# Editing a nanobody against a Cytophagales nucleotidyltransferase domain

The target is a polymerase beta nucleotidyltransferase domain-containing protein from Cytophagales.

Target sequence: MTTQEQNTAIINYLMPYKPTKIGVFGSVARGENTNNSDLDLLINLGTPIDLFQFMEIWDDLEVLLNTKVDLVTENALKSSNQRVQKNINQDIVFIYEK

Starting nanobody: EVQLLESGGGEVQPGGSLRLSCAASGFTLSNYRMSWYRQAPGKQREWVSVIFKYGEIFYAESVKGRFTISRDNAKNTLYLQMSSLRAEDTAVYYCAKYTFEDGEQFDYWGQGTLVTVKP

Structure prediction before any mutation:
């Protein structure tokens, strides 16, 4: 799956949740990824979701992309420590922004 | 090889506290979604809490405000601090590592540690 195909698949899958932002960070965003690298995703959704929906999105994306995904919401990032926020914000590349 | 070893279980009076530990080996614990589950006699295993790689934390409604999940990256260890324990918290507690390999989603499980809250 090409990067373009991967980004398109992610965006199309998330569209029912009315995303406002979808970003890639970590090794993939830095161009340091290998075939076995995790895909680190930040999302901000326009539709409130509970834990079960969050885990369903996570699990569905792993199946859809056939790769390990690490998913974080913008709200969870804001609640994390400043080092984590800084590191993610330095690397992030948005593949979708309203 | 992935291994998870739970400890810290025991008998406690209602309202008491216990701290469970899950020592992980064969992987870096902080890189993975880690969960606590429990199983009471004759019941299905139920989810208790989860901590995600980037620090997001969630709790089952039945334990919110009483249980705290945490991890110590230096010790490669997951914790569950339990307080205000009730009889219904009696169960074998398991830690679990979420895993995606070869297109398959599954958990590695520890052997469990028994928590008994006396009536």
């Amino acid at each position: 799956m090409t990067t373009q195909e991967q980004n398109t698949a992610i965006i199309n899958y998330l569209m029912p949740y009315k995303p406002t932002k979808i970003g890639v960070f970590g090794s993939v965003a830095r161009g340091e990824n290998t075939n076995n690298s995790d895909l680190d995703l930040l999302i901000n959704l326009g539709t409130p979701i509970d834990l079960f929906q969050f885990m369903e999105i996570w699990d569905d994306l792993e199946v859809l992309l056939n790769t390990k995904v690490d998913l974080v919401t913008e709200n969870a990032l804001k609640s994390s420590n400043q080092r984590v926020q800084k590191n993610i914000n330095q690397d992030i590349v948005f593949i979708y922004e309203k | 090889e992935v291994q998870l070893l739970e400890s810290g279980g025991g008998e406690v009076q209602p309202g008491g506290s216990l701290r469970l530990s899950c020592a992980a080996s064969g992987f870096t614990l902080s890189n993975y979604r880690m969960s606590w589950y429990r199983q009471a006699p004759g019941k299905q295993r139920e989810w208790v809490s989860v901590i995600f790689k980037y620090g997001e934390i969630f709790y089952a409604e039945s334990v919110k405000g009483r249980f705290t999940i945490s991890r110590d990256n230096a010790k490669n260890t997951l914790y569950l601090q339990m307080s205000s324990l009730r009889a219904e918290d009696t169960a074998v507690y398991y830690c679990a590592k979420y895993t995606f390999e070869d297109g398959e989603q599954f958990d590695y499980w520890g052997q469990g540690t028994l928590v008994t809250v006396k009536p």

Numbering runs sequentially along each chain, without an antibody scheme. The target site combines hydrophobic helix residues (Leu51, Phe54, Trp58), acidic residues on helix (Asp59, Glu62) and strand (Asp40, Asp70), and a loop carrying Lys68. The nanobody meets it mainly through its three binding loops, CDR1 to CDR3.

All structures and binding effects here come from computation, not experiment. Each design is built on, and compared with, the best design so far; edits carry forward only where noted.

## Arg33Lys and Tyr98Thr

What do a different base in CDR1 and a smaller residue in CDR3 do?

Prediction: This is a far poorer predicted binder. Originally, binder Arg33 forms a salt bridge with target Asp59, and Tyr98 hydrogen-bonds to target Asp59 and Glu62. The edited nanobody has no reliable pose, and either change could be responsible.

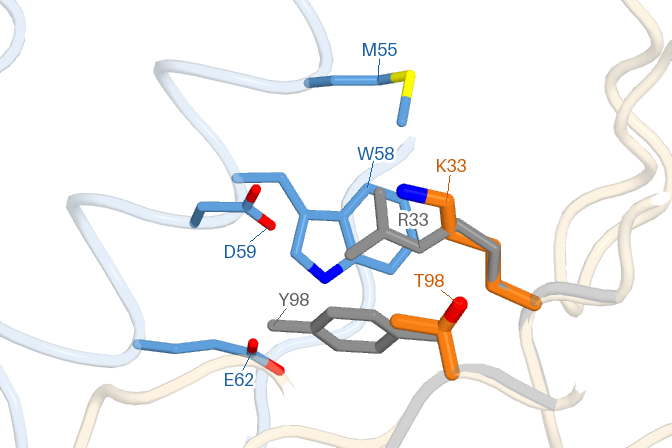
Arg33Lys and Tyr98Thr overlaid on the earlier pose, with old side chains gray, new ones orange and target residues, including Asp59 and Glu62, blue. Here and below, any dashes link polar atoms that lie close in one sampled model; the text counts only contacts that most of the models share.

## Gly103Met

What if a CDR3 glycine becomes methionine?

Prediction: A much poorer predicted binder results. Glycine only grazes target Asn66, yet with methionine the nanobody cannot be confidently placed. The loop may need glycine's small size or flexibility.

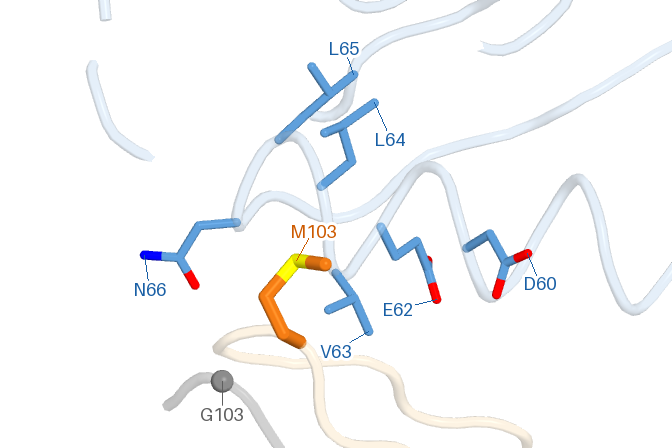
Gly103Met overlaid on the earlier pose, near target Val63 and Asn66.

## Phe58Tyr and Tyr98Arg

How does an added hydroxyl in CDR2 combine with arginine in CDR3?

Prediction: The design is a better predicted binder, and both edits carry forward. Binder Tyr58 rests against target Leu51, as phenylalanine did. Arg98 trades tyrosine's hydrogen bonds for a salt bridge to target Asp59. Binder Phe52 also gains target Met55, while binder Phe100 gains target Val63 and Lys68. Positive charge plausibly suits this acidic helix, though neither edit can be credited alone.

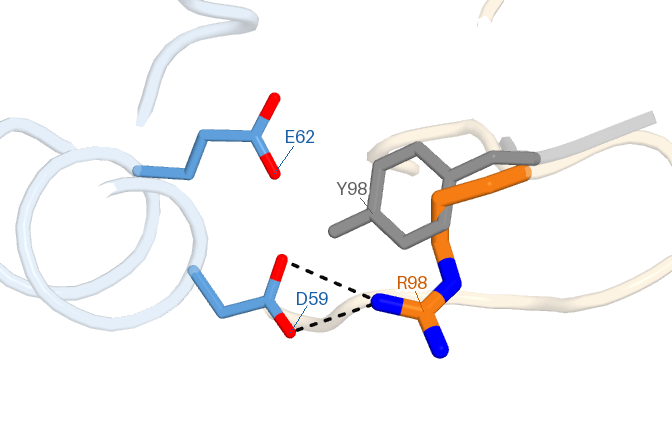
Tyr98Arg with target Asp59 and Glu62.

## Tyr54Leu and Gln105Leu

What happens with leucines in CDR2 and CDR3?

Prediction: Together they make a far poorer predicted binder. Binder Tyr54 touches target Phe25 and Val72 and hydrogen-bonds to Asp40; binder Gln105 hydrogen-bonds to target Glu62 and the Asp59 backbone. Leucine side chains cannot make such bonds, which may be why no dependable pose emerges.

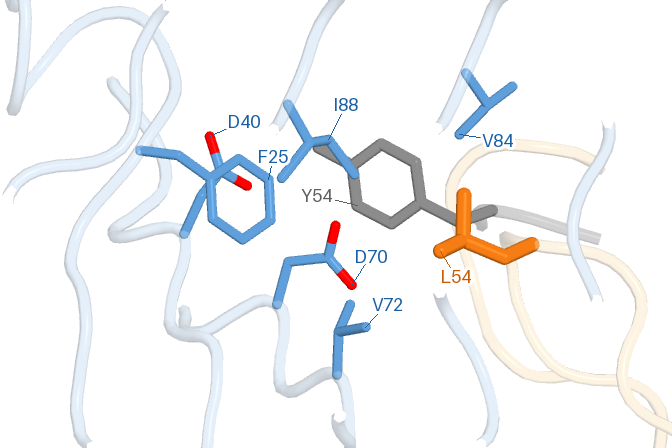
Tyr54Leu among target Phe25, Asp40 and Val72.

## Tyr58Ala

How does alanine compare with this CDR2 tyrosine?

Prediction: It gives a poorer predicted binder. Tyrosine's contact with target Leu51 disappears, and binder Phe100 loses target Lys68. A methyl group is probably too short to reach the leucine.

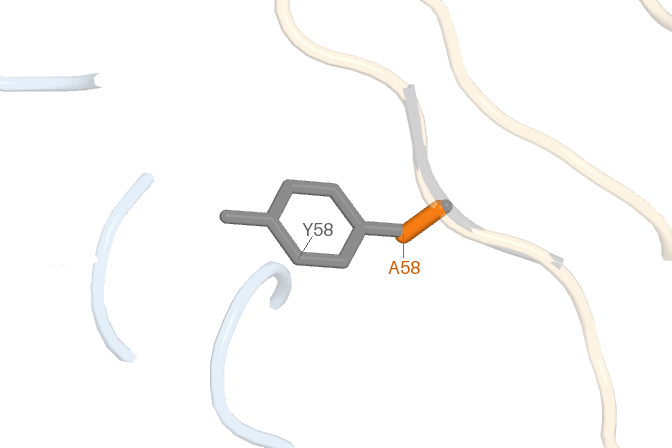
Tyr58Ala, with the old binder overlaid on the new pose and no target residue close enough to draw.

## Arg33His and Arg98Asn

What if histidine and asparagine replace two arginines?

Prediction: This design is a much poorer predicted binder. Both arginines form salt bridges to target Asp59, and without them the pose is uncertain. The largely neutral replacements presumably leave that acid without a charged partner.

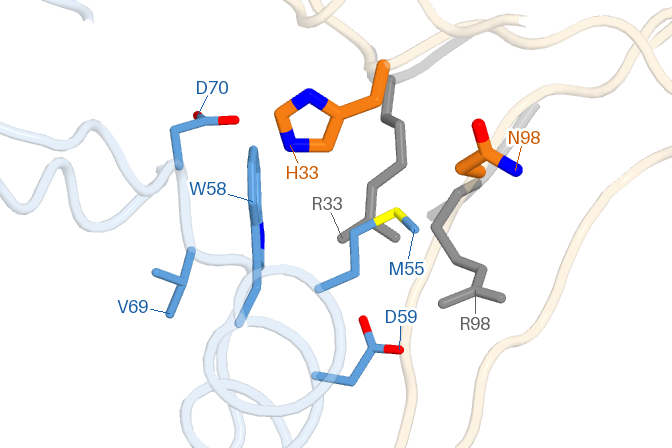
Arg33His and Arg98Asn overlaid on the earlier pose, near target Trp58 and Asp59.

## Glu56Gln

Does removing a negative charge from CDR2 matter?

Prediction: Predicted binding is about the same, so Glu56 stays. Both side chains lie against target Ala76, a contact that seems indifferent to charge.

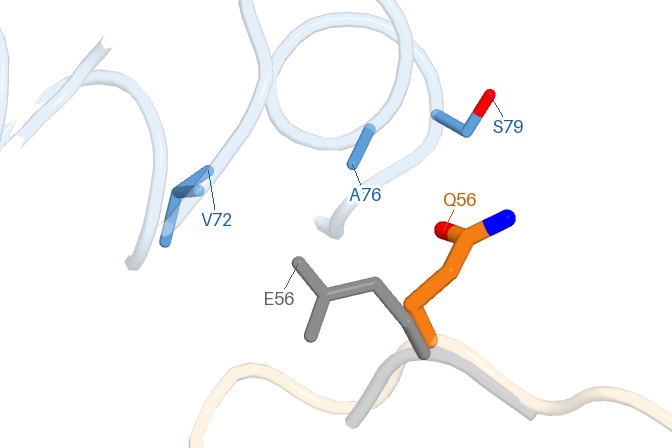
Glu56Gln beside target Val72, Ala76 and Ser79.

## Phe100Thr

What does a small polar residue do in place of this CDR3 ring?

Prediction: The result is a far poorer predicted binder. Phenylalanine spans target Glu62, Val63, Asn66, Thr67 and Lys68, where helix meets loop. Threonine yields no trustworthy pose, probably because it cannot cover that surface.

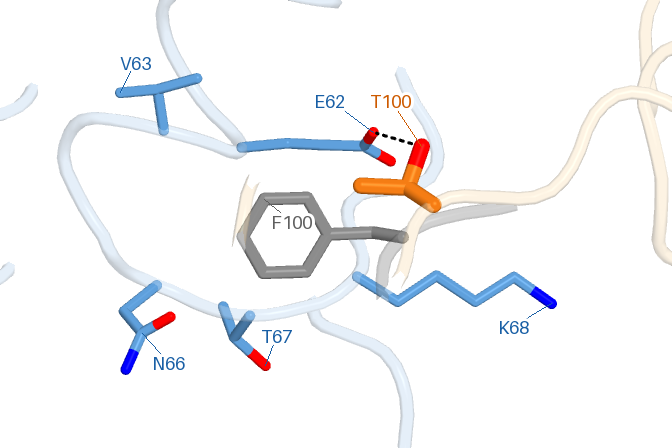
Phe100Thr with target Glu62, Val63 and Asn66 through Lys68.

## Tyr32Gln and Arg33Leu

How do glutamine and leucine fare in CDR1?

Prediction: They produce a much poorer predicted binder. The edits remove a ring that leans on target Lys68 and a charge that pairs with target Asp59. Either loss could explain why the nanobody's placement becomes unclear.

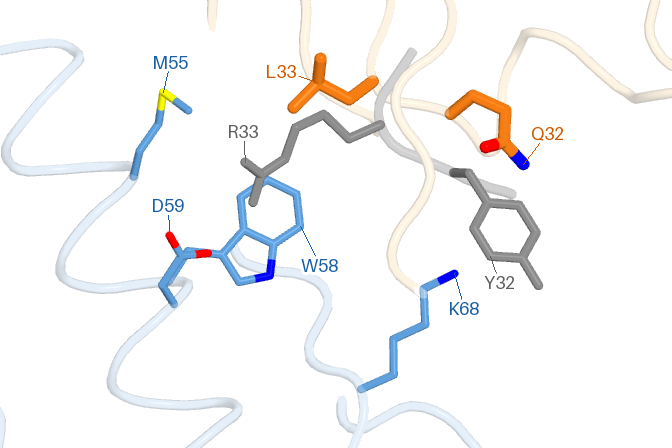
Tyr32Gln and Arg33Leu near target Trp58, Asp59 and Lys68.

## Tyr58Glu

What about an acid at this CDR2 position?

Prediction: Glutamate makes this a far poorer predicted binder. Tyrosine covers target Leu51, whereas the variant has no convincing pose. A charge is likely a worse neighbor for leucine than even alanine's small methyl group.

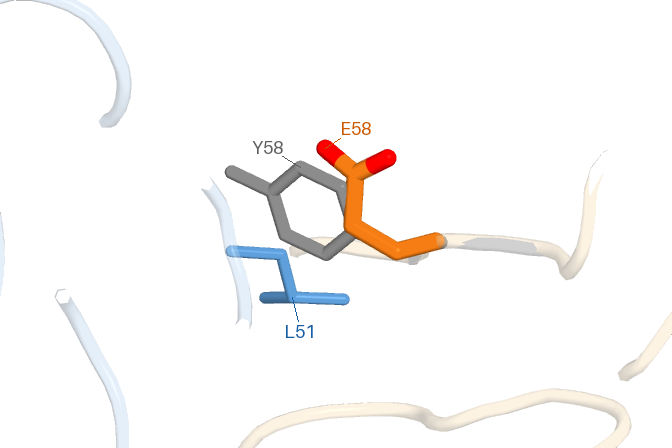
Tyr58Glu overlaid on the earlier pose, beside target Leu51.

## Phe52Leu

What changes when an aromatic CDR2 residue becomes aliphatic?

Prediction: The design is a comparable predicted binder, and Phe52 stays. Phenylalanine touches target Leu51, Phe54, Met55 and Trp58; leucine keeps only Trp58. A new salt bridge from binder Arg33 to target Glu62 may offset the loss.

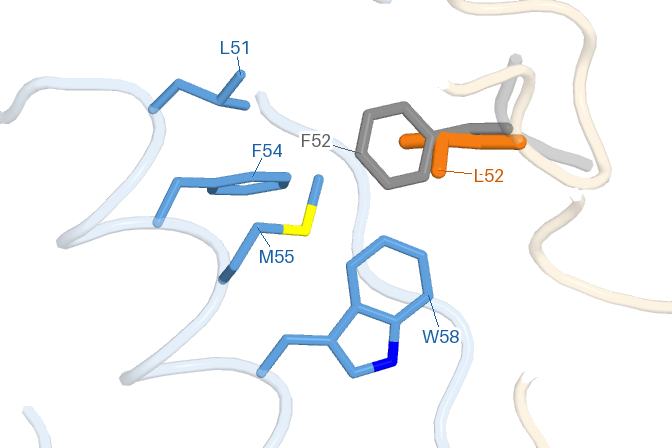
Phe52Leu with target Leu51, Phe54, Met55 and Trp58.

## Lys53Tyr and Tyr54Lys

What if two CDR2 neighbors trade places?

Prediction: The swap is a poorer predicted binder. Beforehand, Lys53 forms salt bridges with target Asp38, Asp40 and Asp70, and Tyr54 meets target Phe25, Asp40 and Val72. Afterward the pose shifts: Tyr53 makes a backbone hydrogen bond to target Asp59 and touches Glu62, with which binder Lys54 forms a salt bridge. Other CDR2 contacts with target Leu51 and Ala76 vanish, and the new bonds apparently fail to compensate.

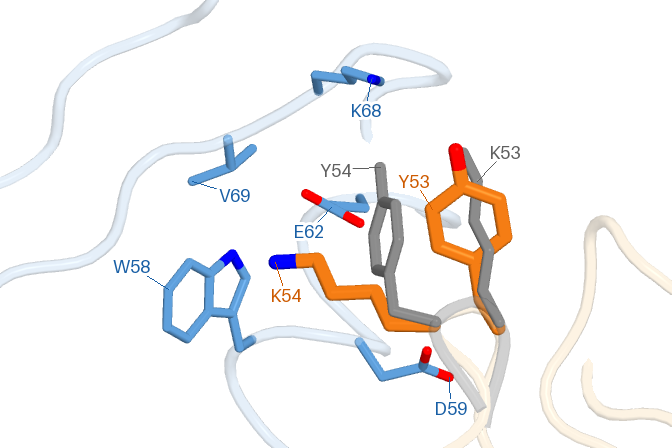
Lys53Tyr and Tyr54Lys near target Asp59 and Glu62, with the old binder overlaid on the new pose.

## Gln105Arg

How does another arginine in CDR3 fare?

Prediction: It is a poorer predicted binder. Like glutamine, arginine touches target Asp59 and hydrogen-bonds to its backbone, but the bond to target Glu62 is gone. Despite the nearby acids, it forms no salt bridge, so it may add bulk without benefit.

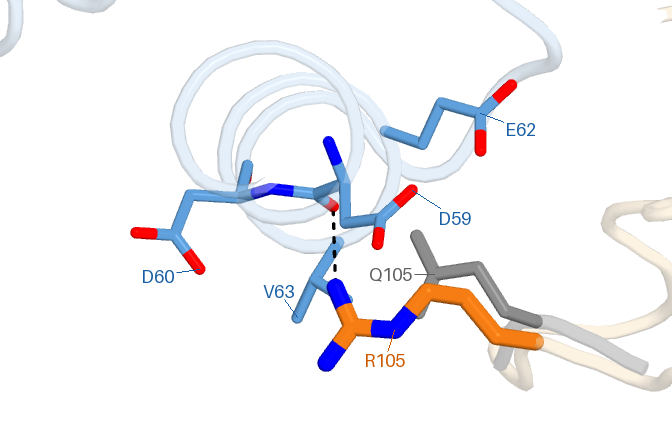
Gln105Arg beside target Asp59, Asp60 and Glu62.

## Asn31Ser and Tyr54Phe

What follows from serine in CDR1 and phenylalanine in CDR2?

Prediction: A far poorer predicted binder emerges, with no reliable pose. Binder Asn31 has a backbone hydrogen bond to target Lys68, which serine could in principle keep. Phenylalanine lacks the hydroxyl for bonding to target Asp40, making it the likelier cause, though the edits are not separated.

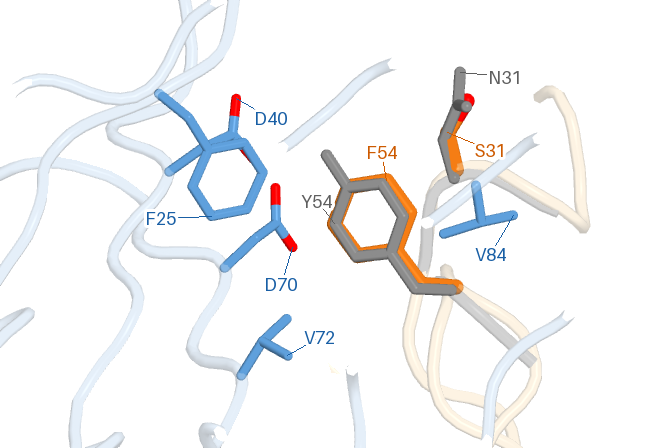
Asn31Ser and Tyr54Phe overlaid on the earlier pose, with target Phe25, Asp40 and Val72.

## Tyr32Arg and Arg33His

What if CDR1's arginine moves one position earlier, with histidine taking its place?

Prediction: This too is a much poorer predicted binder. The ring against target Lys68 and the arginine paired with target Asp59 are both replaced, and the pose is unresolved. Arg32 might also repel the target lysine.

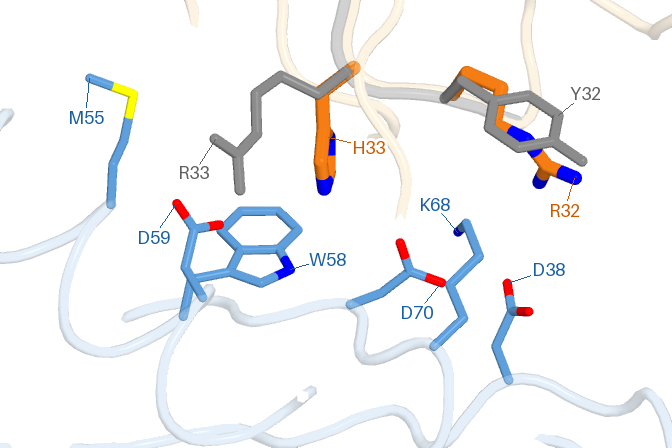
Tyr32Arg and Arg33His overlaid on the earlier pose, near target Asp59 and Lys68.

## Gln105Asn

What does shortening this CDR3 amide by one carbon do?

Prediction: The design is a far better predicted binder, and the edit is kept. Asparagine still touches target Asp59 and bonds to its backbone. The bond to target Glu62 goes, as it does with arginine, and binder Phe100 loses target Lys68. The contacts therefore do not explain the gain; a shorter side chain may simply fit more easily.

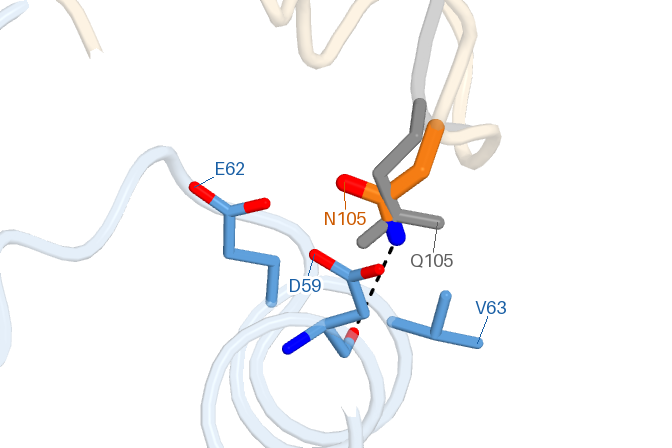
Gln105Asn with target Asp59, Glu62 and Val63.

## Tyr54Leu and Gly103Ala

How does leucine in CDR2 combine with alanine in CDR3?

Prediction: The pair gives a far poorer predicted binder that cannot be placed with confidence. It gives up the tyrosine that meets target Phe25, Asp40 and Val72, and the glycine that skims target Val63 and Asn66. Lost bonding, crowding or both could be involved.

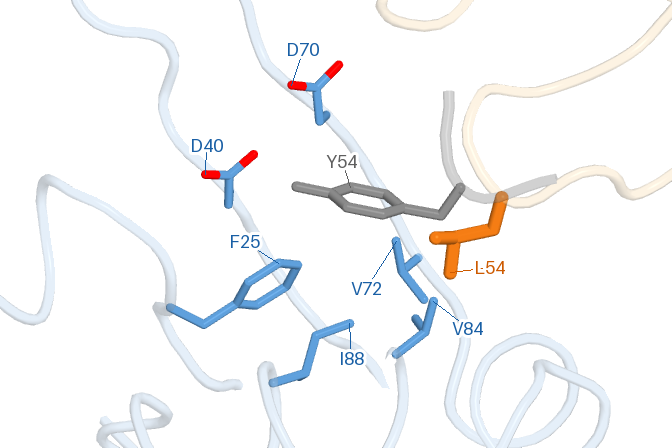
Tyr54Leu near target Phe25, Asp40 and Val72.

## Phe58Tyr, Tyr98Arg and Gln105Asn together

The best design overall carries these three edits. It is a far better predicted binder than the start, with a confidently modelled interface.

Final sequence: EVQLLESGGGEVQPGGSLRLSCAASGFTLSNYRMSWYRQAPGKQREWVSVIFKYGEIYYAESVKGRFTISRDNAKNTLYLQMSSLRAEDTAVYYCAKRTFEDGENFDYWGQGTLVTVKP

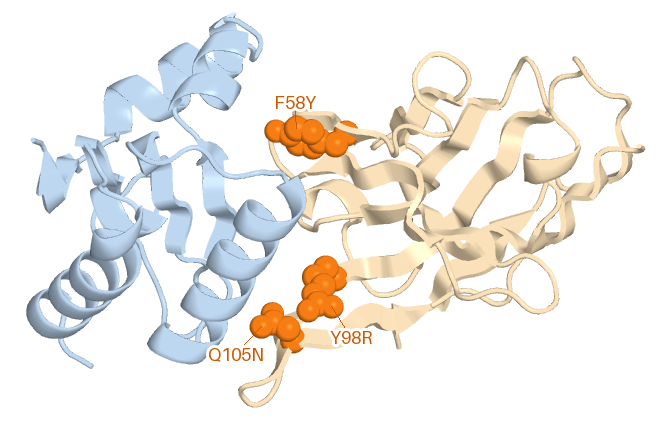
The final complex, with the target pale blue, the binder pale orange and the Phe58Tyr, Tyr98Arg and Gln105Asn side chains as orange spheres.

## What this target wants

Around target Asp59, the predictions favor arginines at binder positions 33 and 98 and a short amide at 105. On the strand side, they favor binder Lys53 facing target Asp40 and Asp70, with binder Tyr54 bonding to target Asp40. Apart from 105, these positions change only in paired edits, so their individual roles are inferred.

The predictions also favor aromatic rings at binder 58, over target Leu51, and at binder 100, across the helix-to-loop junction, along with glycine at 103 and possibly tyrosine at 32. Binder position 52 tolerates leucine, and 56 glutamine.

They disfavor a tiny or acidic residue at binder 58, threonine at 100, bulk at 103, arginine at 105, swapping 53 with 54, and removing the arginines that face target Asp59.